User: The target is desulfoferrodoxin: MKWEMIKMHFYKNKNDNFFLQFDEEVQDSEELLHVLVEKHEGDETKHQPIITKEKQQVKVKVGDVMHPMTQEHHISMIFLKTKQGGQYKMLSYLDTPIVTFELSEDDEALEVYGYCNLHGLWKEVA

The starting antibody Fv, numbered sequentially along each chain, is: VH: QITLKESGPTLVKPTQTLTLTCTFSGFSVSEENMIASWIRQPPGKALEWLALIAYDDEKRNNPSLKSRLTVTKDTSKNQVVLTMTNMDPVDTATYYCARHEHIFTFGYWGQGTLVTVSS VL: DIQMTQSPSSLSTSVGDRVTITCRASQGILGALAWYQQKPGKAPKLLIYETSKLQSGVASRFSGSGSGTDFTFTISSLQPEDVATYFCQQYTEHPLTFGQGTKLEIK

In silico complex, binder last:
């Protein structure tokens, strides 16, 4: 099975640790809750990832209006799926909601995820 | 209204440790989402960000100076304190404290204090 | 570290003139860019954040634009009180870094 065709499912526990499940979903439990991709019009301006590609760099900003970064309300993770794999950056409220990913020459960005600790998981196709 | 004021020595000898205090008025250093920074400006040169401390004691230092810098808060005195070790004449600068706004921009500044390092 | 380079280093012009100052980042900063005004003997004053957003209480003759690595600060009609040094600052990543400044004078 080719990695780029594998579906990704995000889960988290009560301590906000993220887990990735590839291909098949896992049933929700007290220990593991599915984090679904959000589709809320009106919230897109602050949450939809903006992707800029420059040669071997993929730069991601969340969102078109820069998302707040406070302890109670911030972007805590940005994940990049590529043809060859995945990369992620964990963020705190002391970071700007902007990350740069470096790709090998043969790799290609497929999709980006951004997680807001209040407003959930958001996705943009590269 | 919100004000910040730096205090400390204006003359320091090489190798000595500098301690600067920033006193805040008009808000608390423990206020939710408060972030304060120290920034210096050598005469005629660009500003250089040194370190930050947040209301919950999270800290970041400029990597170029990280082993020399300590930033702390004293909530009872409503102060943020910078300690910088092993001072050198190249560290001569005006030192500012500032409160963050709009993520990591600086909306509130103290007047600054000139620290001269010479033998 | 992201280096910020300003141009010109100094500028002398007349009251009423349009003033343009540029700032270039060593890599793309995705609009996390601020502009400050610093008068002699004073601390910097924040004018613009997020490339083009005007800080509260700042006169509308000040503006900013740009994207990627290239950013522009503009005073639409220079006033006598605008004599100062102007700095850009990136906040895309730590360490936070500033441009070297542009000294603005009136002829």
């Amino acid at each position: 099975m080719k990695w780029e065709m594998i579906k990704m499912h995000f889960y988290k526990n009560k301590n906000d640790n993220f887990f990735l499940q590839f291909d098949e979903e896992v049933q929700d439990s007290e220990e593991l809750l599915h984090v679904l991709v959000e589709k809320h019009e009106g919230d897109e301006t602050k949450h939809q990832p903006i992707i800029t590609k420059e040669k071997q760099q993929v730069k991601v900003k969340v969102g078109d209006v820069m998302h707040p970064m406070t302890q109670e309300h911030h972007i805590s993770m940005i994940f990049l799926k590529t043809k060859q794999g995945g990369q992620y950056k964990m963020l705190s409220y002391l970071d700007t909601p902007i990350v740069t990913f470096e790709l090998s020459e043969d790799d290609e960005a497929l999709e980006v995820y951004g997680y807001c600790n209040l407003h959930g998981l958001w996705k943009e196709v590269a | 209204q919100i004000t910040l004021k730096e205090s400390g020595p204006t003359l320091v000898k090489p190798t000595q440790t500098l301690t600067l205090t920033c006193t805040f008025s008009g808000f608390s250093v423990s206020e939710e989402n408060m972030i304060a920074s120290w920034i210096r400006q050598p005469p005629g040169k660009a500003l250089e960000w040194l370190a930050l401390i947040a209301y919950d004691d999270e800290k970041r230092n400029n990597p170029s100076l990280k082993s020399r810098l300590t930033v702390t808060k004293d909530t009872s005195k409503n102060q943020v304190v910078l300690t910088m070790t092993n001072m050198d004449p190249v560290d001569t600068a005006t030192y500012y404290c500032a409160r963050h706004e709009h993520i990591f921009t600086f909306g509130y500044w103290g007047q600054g204090t000139l620290v001269t390092v010479s033998s | 570290d992201i280096q910020m380079t300003q141009s010109p280093s100094s500028l002398s012009t007349s009251v009423g003139d349009r003033v343009t100052i540029t700032c270039r980042a060593s890599q793309g900063i995705l609009g996390a860019l601020a502009w400050y005004q610093q008068k002699p003997g004073k601390a910097p004053k924040l004018l613009i954040y997020e490339t083009s957003k005007l800080q509260s209480g700042v006169a509308s003759r000040f503006s900013g634009s740009g994207s990627g690595t290239d950013f522009t600060f503009t005073i639409s009609s220079l006033q006598p009180e605008d004599v100062a040094t102007y700095f850009c600052q990136q906040y895309t990543e730590h360490p936070l870094t500033f441009g070297q400044g542009t000294k603005l004078e009136i002829k």

All structures and binding effects here are computed predictions, not experimental measurements.

What does heavy-chain Asp56Glu do? The aspartate hydrogen-bonds to target Tyr93.

Expert: Predicted affinity decreases sharply. The candidate has no reliable pose, so its contacts are unknown. Glutamate keeps the charge, but its extra methylene may push the carboxylate out of position.

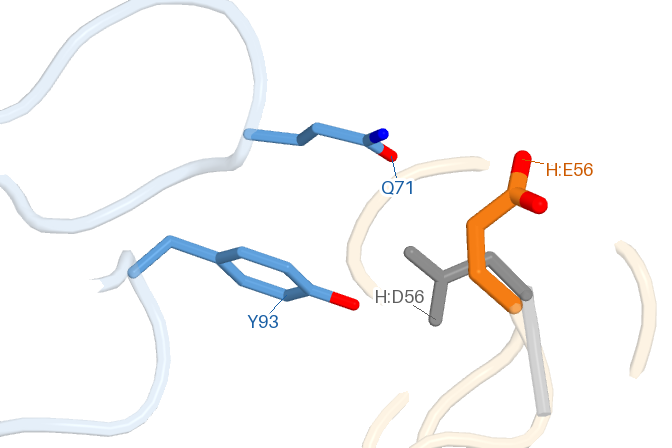
Heavy-chain Asp56Glu is shown with the old side chain in gray, the new one in orange, and target Gln71 and Tyr93 in blue. These views use one predicted model apiece and draw its polar contacts as dashes; a bond that most other predictions lack is treated as absent in the text.

User: Light-chain Leu30 rests against target Lys59, Val60, Lys61 and Ile98. What about Leu30Ile?

Expert: It is predicted to bind worse, and its placement is uncertain. Isoleucine branches closer to the backbone than leucine, which may fit poorly against these target strands.

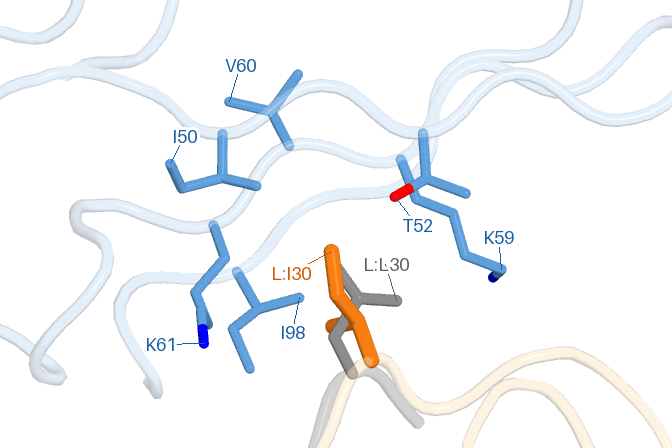
Light-chain Leu30Ile appears with target Ile50, Thr52, Lys59, Val60, Lys61 and Ile98.

User: And heavy-chain Arg60Lys, where the arginine contacts target Leu94?

Expert: The substitution is predicted to be neutral, so the start remains the running best. Lysine keeps that contact and forms a salt bridge with target Asp95. Elsewhere, contacts are both gained and lost, and these changes may cancel.

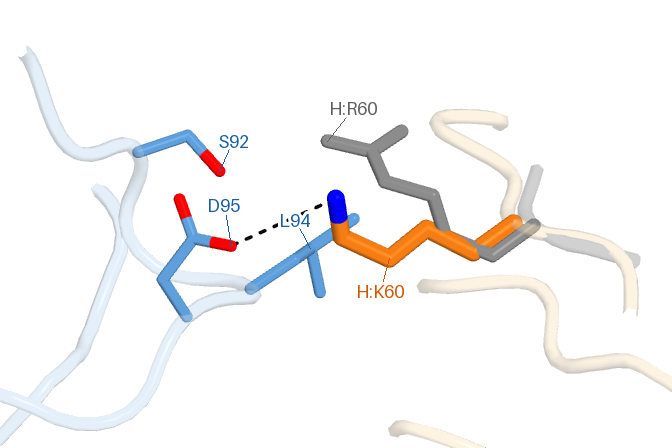
Heavy-chain Arg60Lys is shown beside target Ser92, Leu94 and Asp95.

User: Heavy-chain Asn33 touches target Thr70 and hydrogen-bonds to target Glu72 and the Gln71 backbone, while heavy-chain Asp56 bonds to target Tyr93. How does Asn33Ser/Asp56Phe fare?

Expert: The pair is expected to hurt. No dependable pose emerges. Lost polar contacts are a plausible cause, but the effects of the two substitutions cannot be separated.

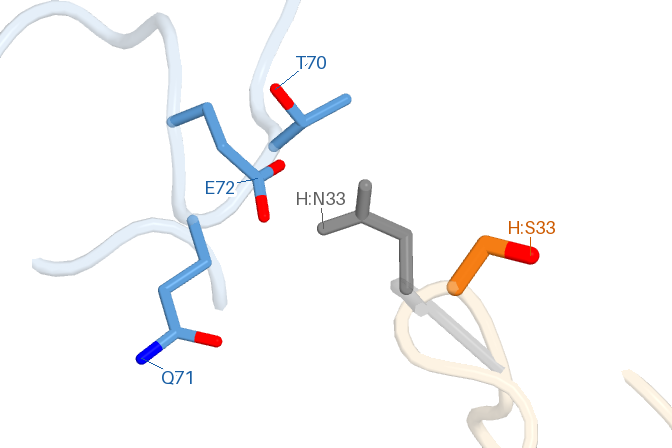
Heavy-chain Asn33Ser appears with target Thr70, Gln71 and Glu72.

User: What about light-chain Leu30Met, replacing the leucine that lies on target Lys59, Val60, Lys61 and Ile98?

Expert: Predicted affinity increases greatly, and this candidate becomes the running best. Methionine keeps those contacts and also reaches target Ile50 and Thr52. Its long, flexible, unbranched side chain probably settles further across the strands and buries more nonpolar surface.

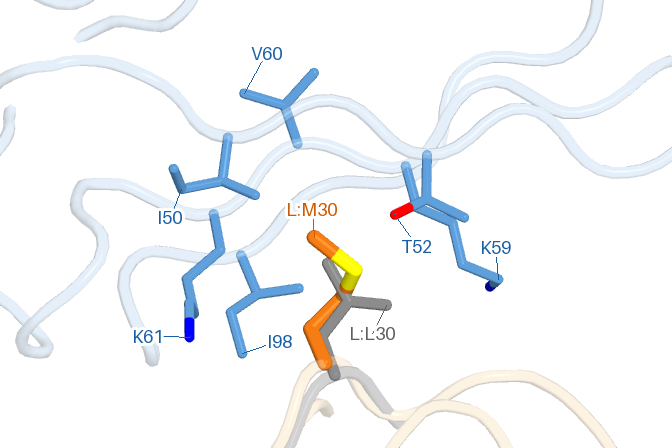
Light-chain Leu30Met is shown with target Ile50, Thr52, Lys59, Val60, Lys61 and Ile98.

User: Next is heavy-chain Tyr55Asp/light-chain Thr92Leu. The tyrosine lies against target Tyr93, and the threonine against target Ile98.

Expert: The predicted effect is strongly negative. Aspartate hydrogen-bonds to target Gln71 but gives up the aromatic packing. Leucine still contacts target Ile98 and bonds through its backbone to target Thr96, while light-chain Met30 loses target Ile50. Burying a charge or disturbing the methionine could be costly, so either substitution may be responsible.

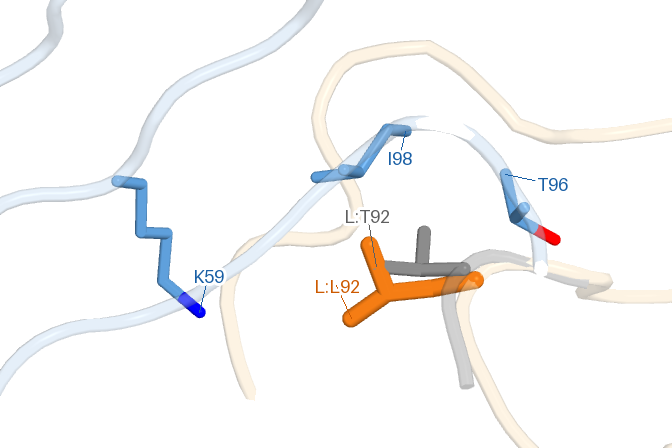
Light-chain Thr92Leu appears beside target Lys59, Thr96 and Ile98.

User: Light-chain Gln27 hydrogen-bonds to target Lys59. What happens with Gln27Glu?

Expert: Predicted affinity is about the same, and glutamine stays. The hydrogen bond becomes a salt bridge, while light-chain Met30 loses contact with target Thr52. The charge pair may only just repay the cost of shedding water.

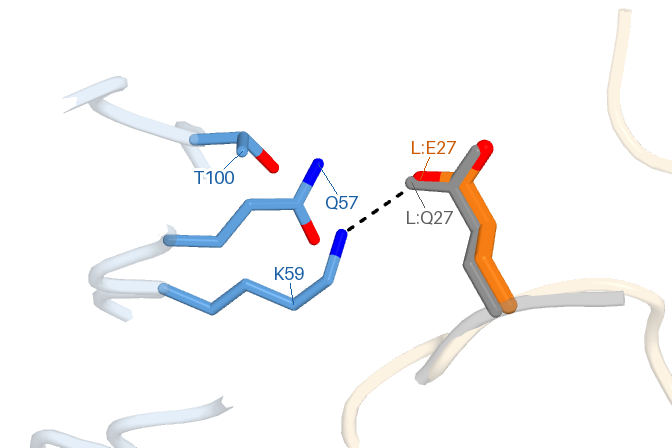
Light-chain Gln27Glu is shown with target Gln57, Lys59 and Thr100.

User: How about heavy-chain Tyr55Leu, replacing the ring that meets target Tyr93?

Expert: It is predicted to be neutral and is not kept. Leucine only grazes target Gln71 and Tyr93. This suggests that the ring is dispensable, at least when its replacement is nonpolar.

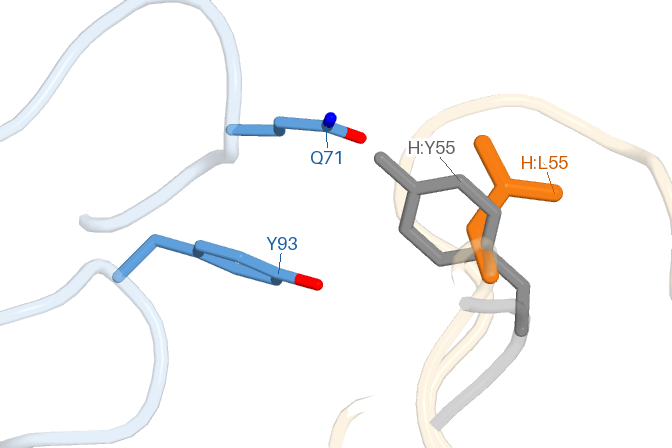
Heavy-chain Tyr55Leu appears with target Gln71 and Tyr93.

User: The backbone of light-chain Gly28 hydrogen-bonds to target Lys59. What does Gly28Glu change?

Expert: Little changes in predicted binding, so the running best stands. Glutamate keeps the backbone bond and leans on target Thr52 and Lys59, but light-chain Met30 no longer touches that threonine. One contact may simply replace another.

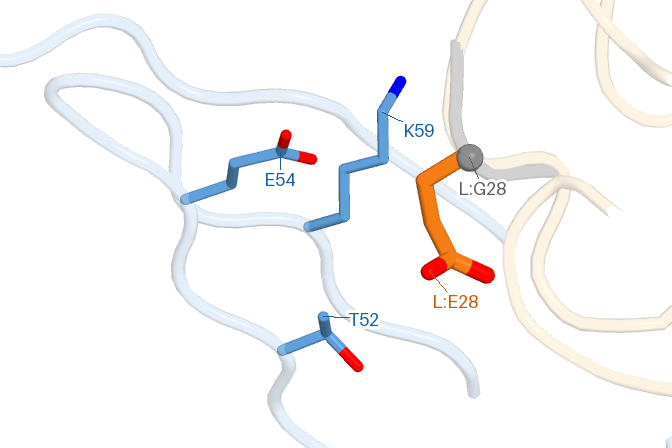
Light-chain Gly28Glu is shown near target Thr52, Glu54 and Lys59.

User: Light-chain Met30 spans target Ile50, Thr52, Lys59, Val60, Lys61 and Ile98. What about Met30Val?

Expert: This candidate is predicted to bind much worse. Valine loses target Ile50, Thr52 and Val60, and a new salt bridge between heavy-chain Arg60 and target Asp95 does not compensate. Together with the isoleucine result, this suggests that the site rewards reach and disfavors branching near the backbone.

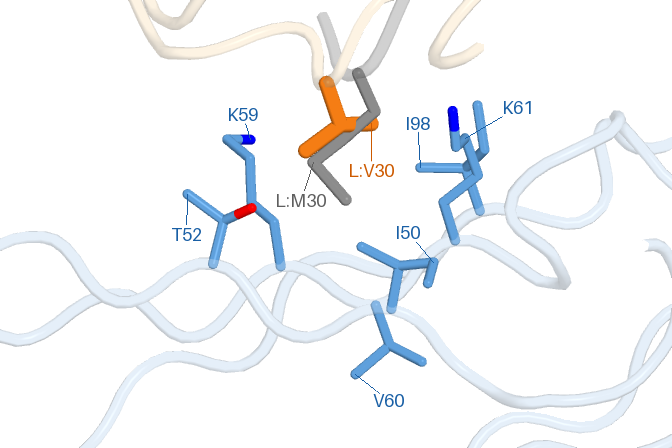
Light-chain Met30Val appears with target Ile50, Thr52, Lys59, Val60, Lys61 and Ile98.

User: And light-chain Met30Phe/Tyr91Phe? The methionine covers that same patch, and the tyrosine's backbone hydrogen-bonds to target Thr96.

Expert: The combination is predicted to be deleterious. Light-chain Phe30 touches the same residues as methionine. Light-chain Phe91 meets target Met66, and the bond to target Thr96 passes to light-chain Thr92. Meanwhile, light-chain Gly28 loses its bond to target Lys59, and light-chain Glu50 loses its hold on target Met66. Those losses may explain the result, but neither substitution is isolated.

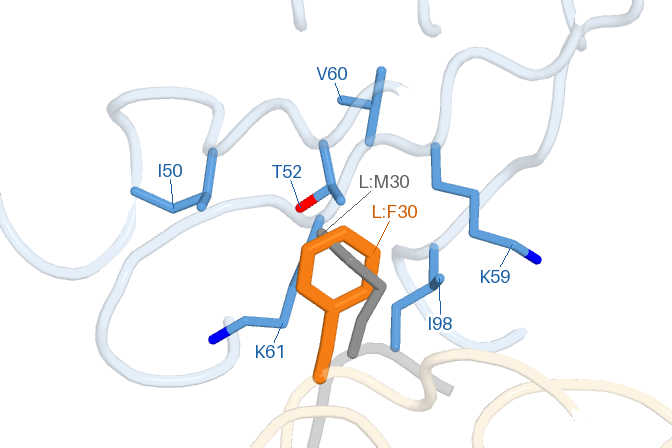
Light-chain Met30Phe is shown with target Ile50, Thr52, Lys59, Val60, Lys61 and Ile98.

User: Heavy-chain Glu32 sits against target Glu72, and heavy-chain Tyr55 against target Tyr93. What does Glu32Pro/Tyr55Phe do?

Expert: The predicted effect is positive, and both substitutions join the running best. Proline makes no lasting target contact, phenylalanine lies against target Gln71 and Tyr93, and heavy-chain Asp56 gains a hydrogen bond to target Gln71. Relief of repulsion between the glutamates and improved packing are both plausible, though neither substitution can take sole credit.

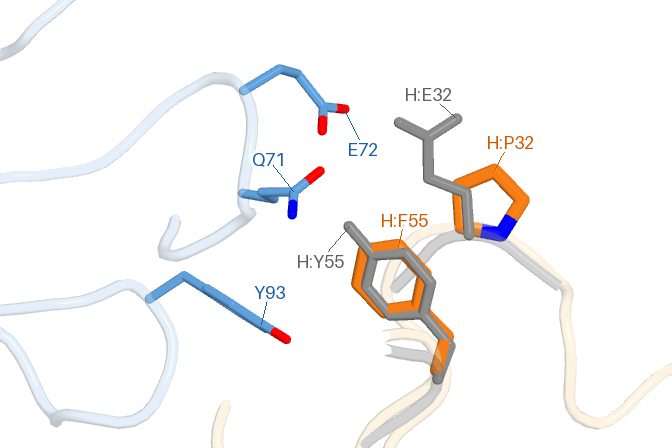
Heavy-chain Glu32Pro/Tyr55Phe appears with target Gln71, Glu72 and Tyr93.

User: What about heavy-chain Glu31Thr/Pro32Leu? Neither old residue consistently touches the target.

Expert: Predicted affinity is essentially unchanged, and the pair is not carried forward. Threonine stays clear of the target, leucine just brushes target Glu72, and heavy-chain Asp56 loses its bond to target Gln71. Proline itself therefore seems unnecessary, since another uncharged residue serves about as well.

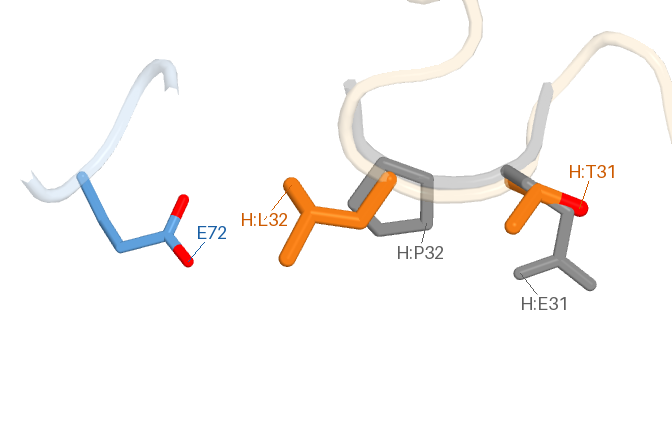
Heavy-chain Glu31Thr/Pro32Leu is shown with target Glu72.

User: Light-chain Glu50 contacts target Met66 and hydrogen-bonds to its backbone. How does Glu50Arg fare?

Expert: Predicted affinity decreases. Arginine still touches target Met66, but also lies against target Val65 and bonds to that backbone instead. The contacts alone do not explain the decline, though the reversed charge or greater length may matter.

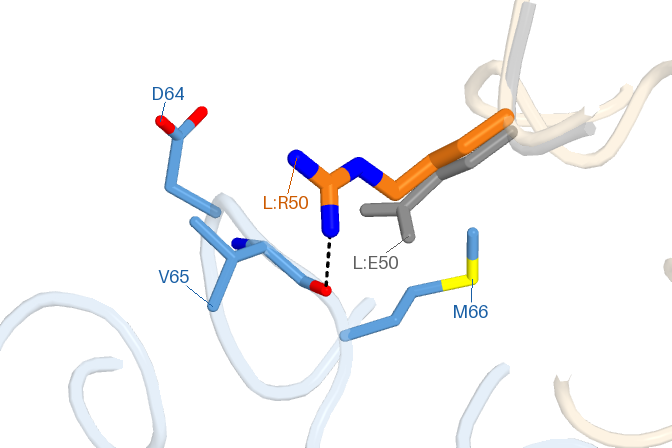
Light-chain Glu50Arg appears beside target Asp64, Val65 and Met66.

User: Next is heavy-chain Asn33Tyr. The asparagine touches target Thr70 and bonds to target Glu72 and the Gln71 backbone.

Expert: It is expected to hurt. Tyrosine rests on target Thr70 and Glu72 and still hydrogen-bonds to the latter, but the backbone bond disappears. The bulky ring may sit awkwardly against this loop.

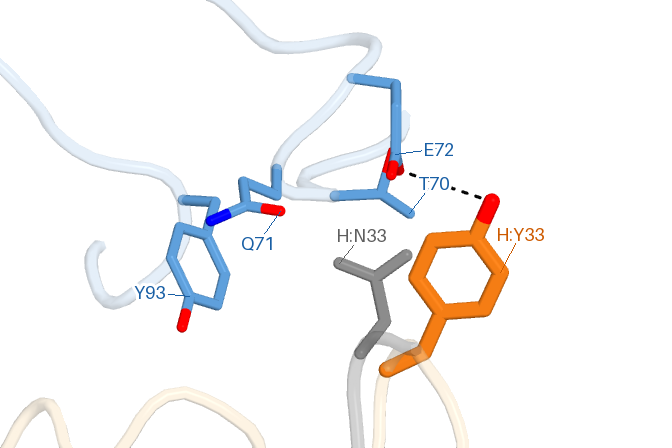
Heavy-chain Asn33Tyr is shown with target Thr70, Gln71, Glu72 and Tyr93.

User: And heavy-chain Asn33Thr, starting from those same asparagine contacts?

Expert: The predicted effect is neutral, so asparagine stays. Threonine makes no persistent contact with the target. The asparagine's bonds thus seem to bring little net benefit, which makes bulk the likelier problem with tyrosine.

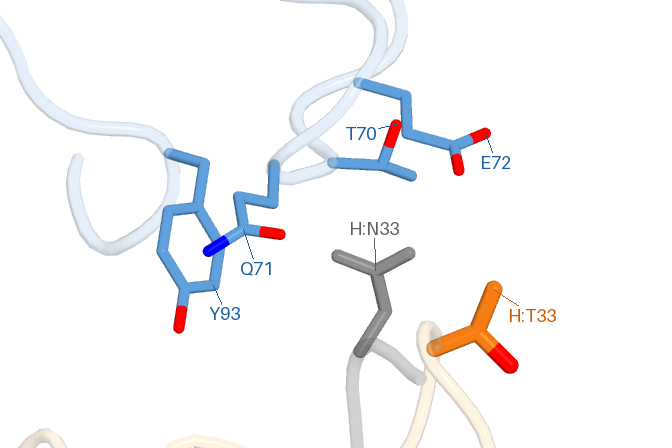
Heavy-chain Asn33Thr appears with target Thr70, Gln71, Glu72 and Tyr93.

User: Heavy-chain Phe104 lies against target Leu94 and Asp95. What does Phe104Asn do?

Expert: It is predicted to be beneficial and enters the running best. Asparagine hydrogen-bonds to target Thr96 and the Leu94 backbone, and heavy-chain Ile103 gains contact with target Met69. In exchange, heavy-chain Glu58 and light-chain His94 let go of target Leu94, and light-chain Glu50 loses its bond to the target Met66 backbone. A small amide probably suits this loop's polar groups better than a nonpolar ring.

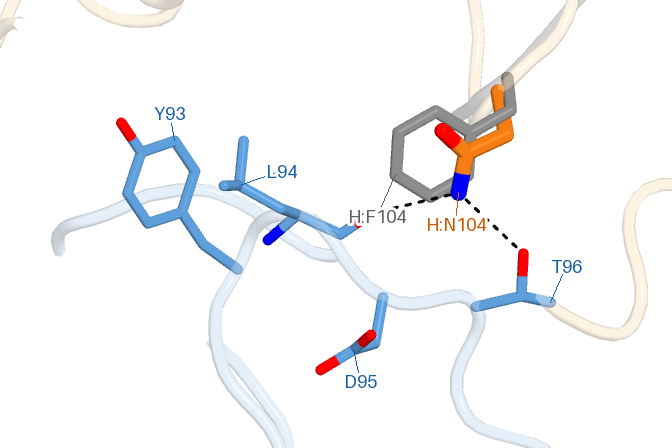
Heavy-chain Phe104Asn is shown with target Tyr93, Leu94, Asp95 and Thr96.

User: Which candidate is best overall?

Expert: The one carrying light-chain Leu30Met and heavy-chain Glu32Pro/Tyr55Phe/Phe104Asn. It is predicted to bind far better than the start, and its interface is modelled with confidence.

Its sequence is: VH: QITLKESGPTLVKPTQTLTLTCTFSGFSVSEPNMIASWIRQPPGKALEWLALIAFDDEKRNNPSLKSRLTVTKDTSKNQVVLTMTNMDPVDTATYYCARHEHINTFGYWGQGTLVTVSS VL: DIQMTQSPSSLSTSVGDRVTITCRASQGIMGALAWYQQKPGKAPKLLIYETSKLQSGVASRFSGSGSGTDFTFTISSLQPEDVATYFCQQYTEHPLTFGQGTKLEIK

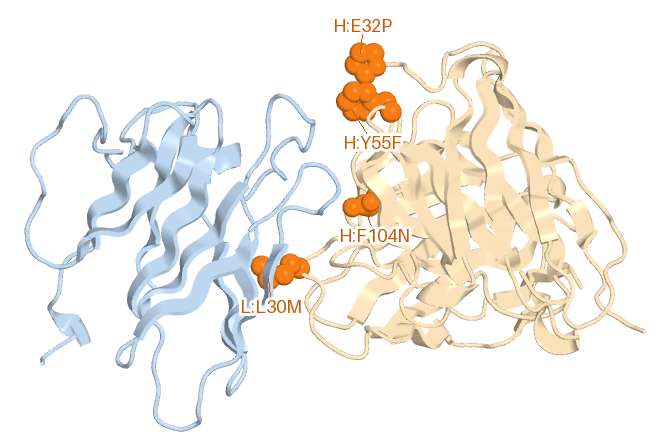
The whole final complex shows the target in pale blue and the binder in pale orange, with side chains that differ from the start as orange spheres.

User: What does this target want from a binder?

Expert: The predictions most clearly favor a long, flexible, nonpolar side chain at light-chain position 30, where methionine reaches across the target's strands to Ile50 and Thr52. They also favor a small polar residue at heavy-chain position 104, where asparagine bonds to the target's Leu94 backbone and Thr96.

Around target Tyr93 and Leu94, the best candidate combines nonpolar packing from heavy-chain Ile35, Leu52, Ala54 and Phe55 with hydrogen bonding from the short carboxylate of heavy-chain Asp56. An uncharged residue at heavy-chain position 32, near target Glu72, also appears suitable, although that evidence comes from paired substitutions.

The predictions argue against valine or isoleucine at light-chain position 30, arginine at light-chain position 50, glutamate at heavy-chain position 56 and tyrosine at heavy-chain position 33. Added salt bridges to target Lys59 or Asp95 bring no clear predicted gain, so side-chain fit appears to matter more here than extra charge pairs.